The target is an integrase from Pseudomonadota.

Target sequence: MRNLNYELKQMCDRNHDGSFATQADRLRILNLAATQLQELGYRQMHADSLKPKHVEALVQKWRADGISNATMKNRMSTLRWWAEKIGKQNIIERDNKAYGIEDRKYVTNESKAKLVDRATLEGIRDRFTEASLRLQQAFGLRREESIKINPKWADQADYLRLKDSWTKGGKYREIPITTQQQREVLDHAKAVAQGRSLIPPEMRYRDQLQRFRSECDRAGIHGVHGLRHQYAQVRYQQLTGWAAPAAGGPRSKELSQEQKGRDRQARLILSNELGHEREQITAIYLGR

Starting minibinder: MSEEQRQDLELFKIYFKAYLLAYRAYRESVAAGAPAGQIREDLRDARYTLREARRALRRALAQ

Predicted structure:
């Protein structure tokens, strides 16, 4: 006798909906669901015998196991796919609220912004590492970019230019120099690099990256990707005049129509400055 | 072999098969001159499935 796991695998093999990643995740979720239904006592079940009670039993188990709402939404999507393939879409409520699964109304609005204060920077012993950290904070650079940058070449007086080769998947881009702090940070980096990159002349990129990590660890600096979040939130406020949702400002739906235009324009400008091709990626930094 | 190890090996098989298919699709898209967005999506698909396969295998070998 074939078990439910086998029947669901055969169903996945006959139906190639979505990307290969989507198909793999779906099979993983269906294997889990089949195993859990068997553990809950549904041991003679076939793929086409799915009923509302099975969906309820799974949701109750997942909630008892402490599964996040985001994960439960993904699993519900897979159960709906299963129900659709057996012609029983009506056995699952369309709205996840019927199962106590609340929608998150926005991308998370909790700030991941990080600012490294002057006292913490003074604890960095390596001048090259310090310069790279300051550039990340002032211009939102990726870590690799902040190490490989040639500050003299990058400085165009009123903007910073970045080569595509300074990070994997990078694109040439320009970041305006709009503050005295940005000017001071860039001038300092130029003095440290002396016409070269922020890789010391006796070292290779890999060596300086390892030293960067060690210096940050020793100084208690963690999660340096938060420096890009900080840049994005500061820049958004400069461009719009109000704080991003992640920084406690109004959510996108609370903006007037005129403010929505400024919001979209600011997000597009920021997406370009951060090196993203789409403005919706900016929501990771700003919230909605 | 433990049940946990068996489950991790099964996950490895699922994601590694998906990786091989995704990588072939990526190479075919490049060879056909597909739009850049399609090529980028295919590469992302292959990278994701490979990462998940490696994670599953690493867990299985640690037991």
């Amino acid at each position: 006798m074939r078990n439910l796991n086998y029947e669901l695998k055969q169903m996945c093999d006959r139906n190639h909906d979505g990307s290969f990643a989507t198909q793999a995740d779906r099979l993983r979720i269906l294997n889990l669901a089949a195993t859990q239904l068997q553990e809950l006592g549904y041991r003679q079940m076939h793929a086409d015998s799915l009923k509302p009670k099975h969906v309820e039993a799974l949701v109750q188990k997942w909630r008892a196991d402490g599964i996040s709402n985001a994960t439960m939404k993904n699993r519900m999507s897979t159960l709906r796919w299963w129900a659709e393939k057996i012609g029983k879409q009506n056995i699952i409520e369309r709205d996840n609220k019927a199962y106590g699964i609340e929608d998150r109304k926005y991308v998370t609005n909790e700030s991941k912004a990080k600012l490294v204060d002057r006292a913490t920077l003074e604890g960095i012993r390596d001048r090259f590492t310090e310069a790279s950290l300051r550039l990340q904070q002032a211009f939102g650079l990726r870590r690799e970019e902040s190490i490989k940058i040639n500050p003299k070449w990058a400085d165009q007086a009123d903007y910073l230019r970045l080569k595509d080769s300074w990070t994997k998947g990078g694109k040439y881009r320009e970041i305006p120099i709009t503050t005295q702090q940005q000017r001071e940070v860039l001038d300092h980096a130029k003095a440290v690099a002396q016409g070269r990159s922020l890789i010391p002349p006796e070292m290779r990129y890999r060596d300086q990256l390892q030293r960067f990590r060690s210096e940050c660890d020793r100084a208690g600096i963690h999660g340096v990707h938060g420096l890009r979040h900080q840049y994005a939130q500061v820049r958004y406020q400069q461009l719009t005049g109000w704080a991003a949702p992640a920084a406690g400002g109004p959510r996108s739906k609370e903006l007037s129509q005129e403010q929505k235009g400024r919001d979209r324009q600011a997000r597009l400008i920021l997406s370009n400055e951060l090196g993203h091709e789409r403005e919706q990626i900016t929501a990771i930094y700003l919230g909605r | 072999m433990s049940e946990e190890q068996r489950q991790d090996l099964e996950l490895f098989k699922i994601y590694f098969k998906a990786y091989l298919l995704a990588y072939r699709a990526y190479r075919e898209s490049v060879a056909a001159g597909a739009p850049a967005g399609q090529i980028r999506e295919d590469l992302r698909d292959a990278r994701y499935t490979l990462r998940e396969a490696r994670r599953a295998l690493r867990r299985a070998l640690a037991q």

Every structure and binding effect we discuss is computed, not measured.

## Candidate 1: L21Y+D45I

The binder's Leu21 rests against target Phe20. Its Asp45 touches target Phe20 and Ala21, hydrogen-bonding to their backbone and to Ser19. If we introduce L21Y+D45I, what we see is much looser predicted binding.

No reliable bound arrangement emerges. Isoleucine cannot make aspartate's hydrogen bonds, a plausible cause, though the tyrosine may contribute. We keep the starting design.

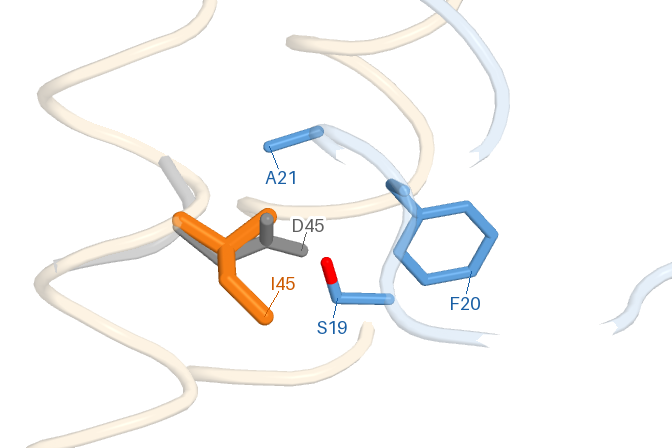
D45I is overlaid on the earlier pose, with the old side chain gray, the new one orange, and target Ser19, Phe20 and Ala21 blue. Here and below, any dashes link polar atoms that lie close in one sampled model; the text counts only contacts that most of the models share.

## Candidate 2: A22Y

Ala22, on the binder's first helix, also touches target Phe20. So here's the deal with the A22Y variant: it is predicted to bind far worse.

Its placement becomes uncertain, probably because a tyrosine ring cannot fit where a methyl group sits.

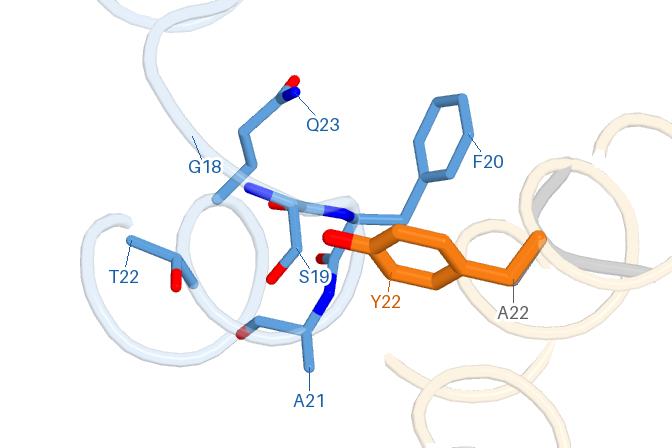
A22Y is overlaid on the earlier pose beside target Gly18 through Gln23.

## Candidate 3: A18L

One turn back, binder Ala18 meets the same Phe20. Against the target, the A18L form performs far worse than the running best in the prediction.

We get no dependable contacts. Leucine is still hydrophobic, so the likely trouble is size.

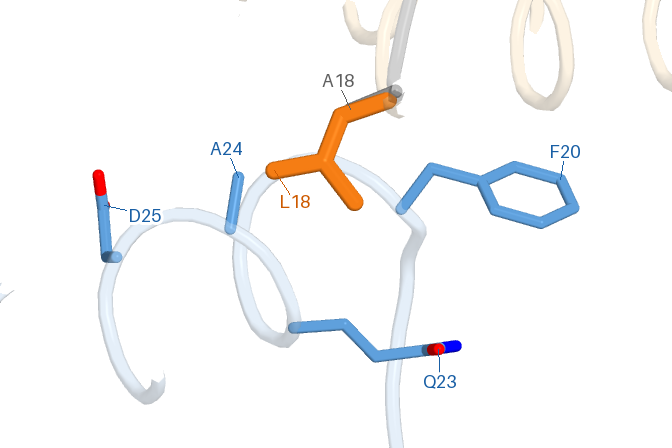
A18L is overlaid on the earlier pose near target Phe20, Gln23, Ala24 and Asp25.

## Candidate 4: L21V

Now L21V alone shortens a binder side chain lying against target Phe20. What it does to predicted binding is weaken it sharply.

The binder finds no convincing position. Valine may fall short of the ring, and it suits a helix less well than leucine.

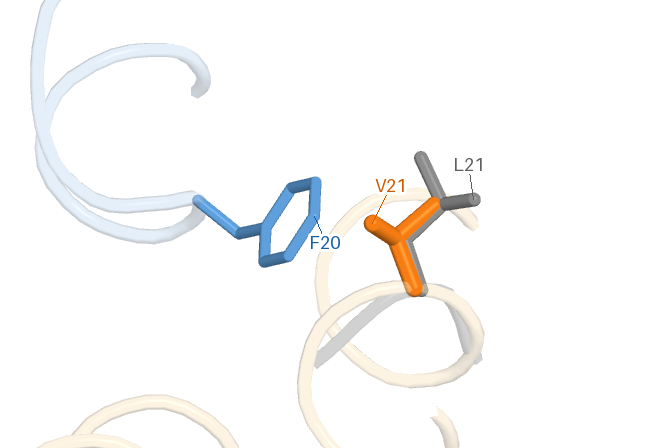
L21V is overlaid on the earlier pose beside target Phe20.

## Candidate 5: T49F

On the binder's second helix, Thr49 touches target Ala21. If we introduce T49F, we see much looser modelled binding.

The complex is poorly defined. Perhaps the large ring prevents a close approach to that small alanine.

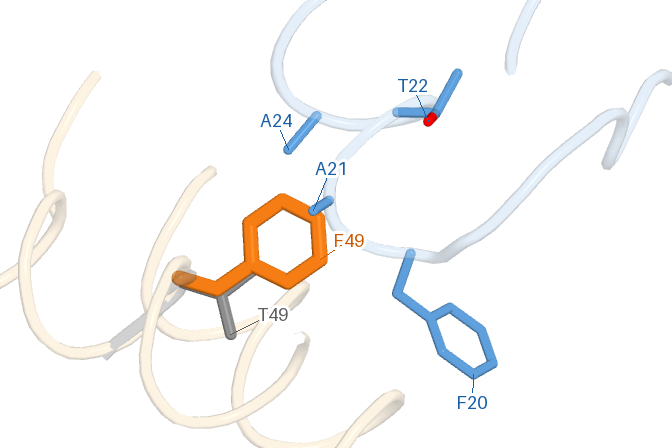
T49F is overlaid on the earlier pose near target Phe20, Ala21, Thr22 and Ala24.

## Candidate 6: L11Q

Leu11, in the binder's first helix, lies against target Arg28. Here's the deal with L11Q: it is expected to bind far worse.

No clear binding mode remains. Arginine's hydrocarbon stem offers a packing surface, which polar glutamine may cover poorly.

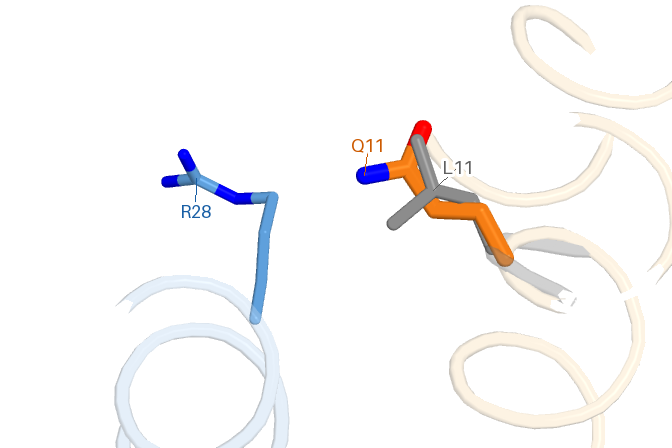
L11Q is overlaid on the earlier pose beside target Arg28.

## Candidate 7: D45L+Y48F

Binder Asp45 hydrogen-bonds to target Ser19 and the adjoining backbone. Binder Tyr48 touches target Ala21 and Asp25, hydrogen-bonding to the latter. The D45L+Y48F form is predicted to perform far worse than the running best.

We cannot place it reliably. Both substitutions remove hydrogen-bonding groups, so either loss could be responsible.

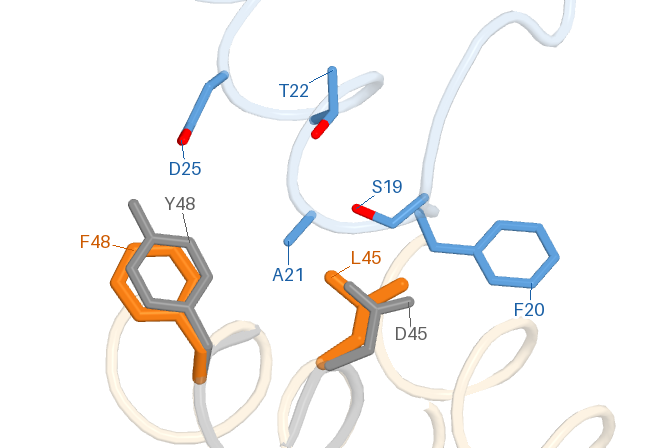
D45L+Y48F is overlaid on the earlier pose near target Ser19, Phe20, Ala21 and Asp25.

## Candidate 8: D45V+Y48R

D45V+Y48R replaces those same partners of target Ser19 and Asp25. What it does to computed binding is weaken it greatly.

Again the arrangement is uncertain. Arginine could in principle pair with Asp25, but that apparently cannot make up for losing the original pair. The start remains the running best.

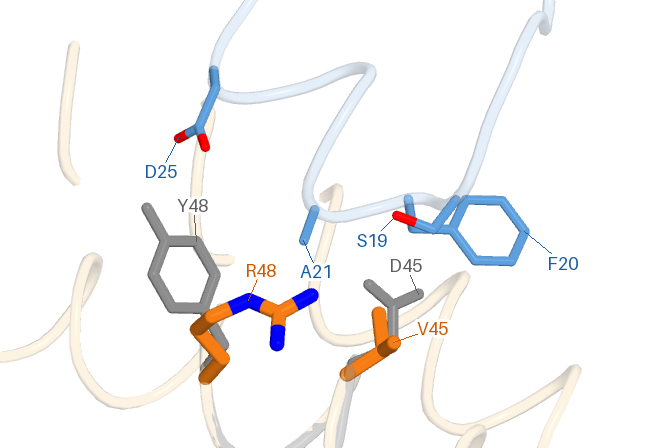
D45V+Y48R is overlaid on the earlier pose near target Ser19, Phe20, Ala21 and Asp25.

## Candidate 9: A25Q

Ala25, on the binder's first helix, only grazes target Phe20. If we introduce A25Q, what we see is tighter predicted binding.

Gln25 now lies against Phe20, and the binder shifts on the target. The longer reach probably helps, though the shift may matter too. We carry A25Q forward.

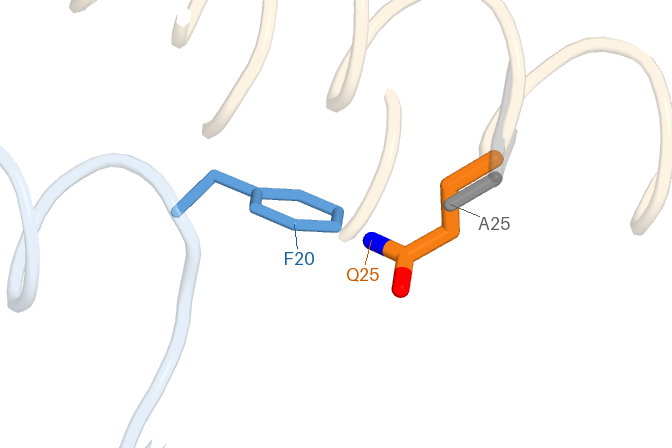
A25Q is shown beside target Phe20.

## Candidate 10: Q25V

Q25V swaps that glutamine, resting on target Phe20, for a short hydrophobic residue. So here's the deal: this variant is predicted to bind far worse.

It has no trustworthy placement. Valine branches next to the backbone, which may strain the helix or crowd the site as alanine and glutamine do not.

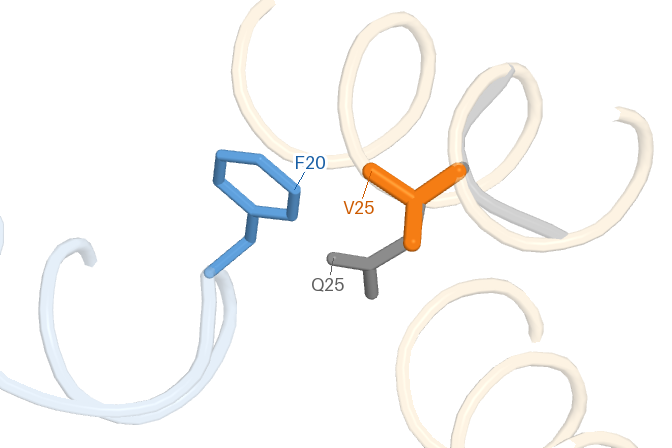
Q25V is overlaid on the earlier pose beside target Phe20.

## Candidate 11: I14F+T49L

Binder Ile14 contacts target Ala24 and Leu27, while binder Thr49 meets target Ala21. In the prediction, the I14F+T49L form performs far worse than the running best.

The new contacts are unresolved. Both substitutions add bulk against the target helix, so crowding at either position is plausible.

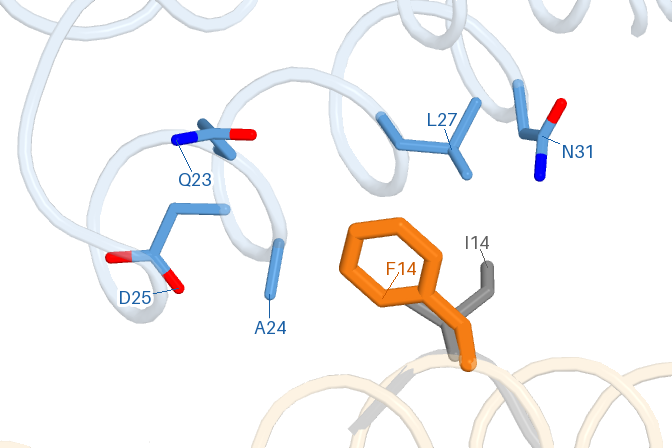
I14F is overlaid on the earlier pose near target Gln23, Ala24, Leu27 and Asn31.

## Candidate 12: L11Y+E41K

Binder Leu11 leans on target Arg28, while Glu41, on the binder's second helix, makes no consistent target contact. What L11Y+E41K does to predicted binding is strengthen it.

Tyr11 keeps the Arg28 contact, and Lys41 gains no lasting partner. An aromatic face may suit arginine better than leucine or glutamine does, but we cannot separate that from the charge reversal. Both substitutions join the running best.

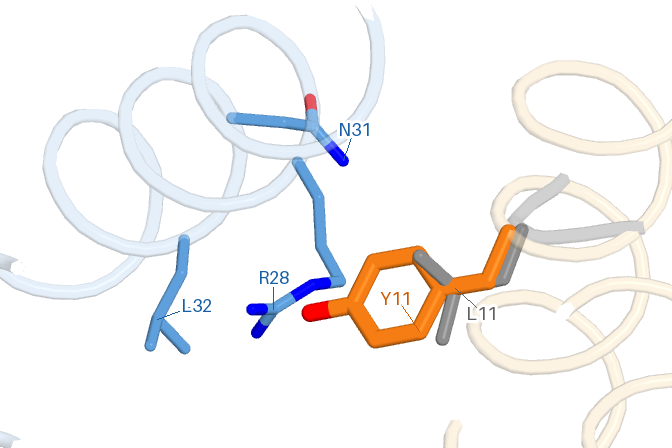
L11Y is shown with target Arg28, Asn31 and Leu32.

## Candidate 13: Q25L

We return to binder Gln25, against target Phe20. If we introduce Q25L, we see much looser computed binding.

No dependable complex emerges. With both valine and leucine faring poorly, hydrophobicity seems insufficient here. Glutamine's slender stem or polar tip may matter, but the contacts don't settle it. Gln25 stays.

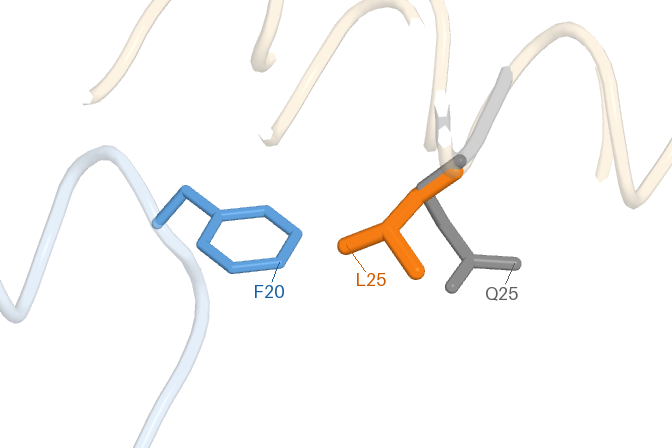
Q25L is overlaid on the earlier pose beside target Phe20.

## Candidate 14: A56Y

Ala56, on the binder's second helix, has no regular contact with the target. Here's the deal with A56Y: it is predicted to bind better.

Tyr56 reaches target Arg28, and binder Tyr11 now also touches target Asn31. The added ring probably helps enclose the arginine and extend the interface. We keep it.

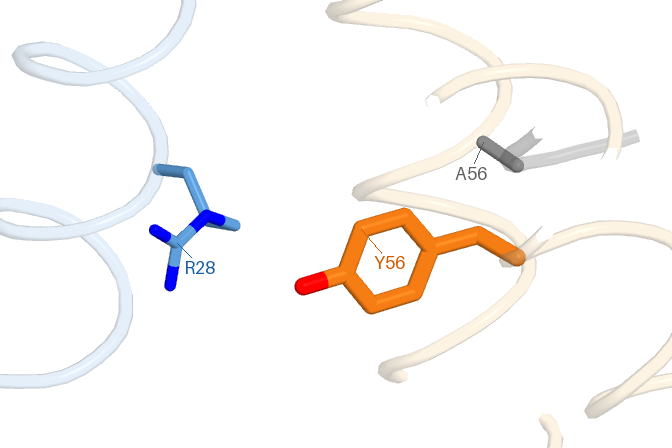
A56Y is shown beside target Arg28.

## What the predictions favor

The best design overall carries L11Y+A25Q+E41K+A56Y. It has a confidently modelled interface and is predicted to bind far better than the start.

Final sequence: MSEEQRQDLEYFKIYFKAYLLAYRQYRESVAAGAPAGQIRKDLRDARYTLREARRYLRRALAQ

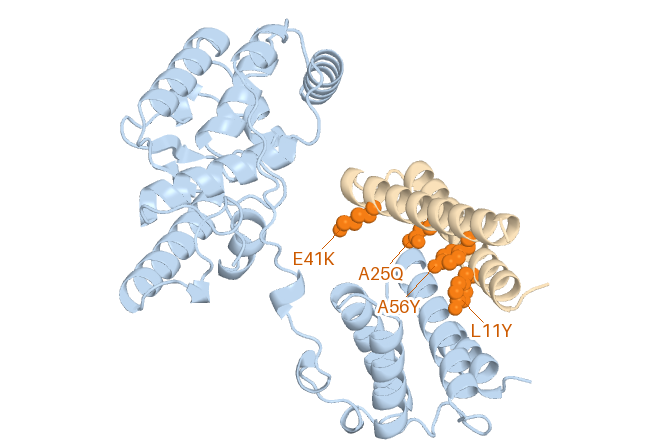
The final complex shows the target in pale blue and the binder in pale orange, with side chains that differ from the start as orange spheres.

So what does this target want? Around its Phe20, the predictions favor binder Leu21 and Gln25, with small alanines at 18 and 22. Around its Arg28, they favor tyrosines at binder positions 11, 15 and 56, although Tyr11 is tested only alongside Lys41 and Tyr15 is never varied.

The favored design also keeps its polar contacts. Binder Asp45 hydrogen-bonds to target Ser19 and the backbone of Phe20 and Ala21, while binder Tyr15 and Tyr48 hydrogen-bond to target Asp25. Binder Glu3, never varied, forms a salt bridge with target Arg2. Along the target helix, binder Ile14 and Thr49 supply packing from modestly sized side chains.

The predictions argue against extra bulk at binder positions 18, 22 and 49, glutamine at 11, valine at 21, and valine or leucine at 25. They also favor leaving Ile14, Asp45 and Tyr48 alone, though that evidence comes only from paired substitutions.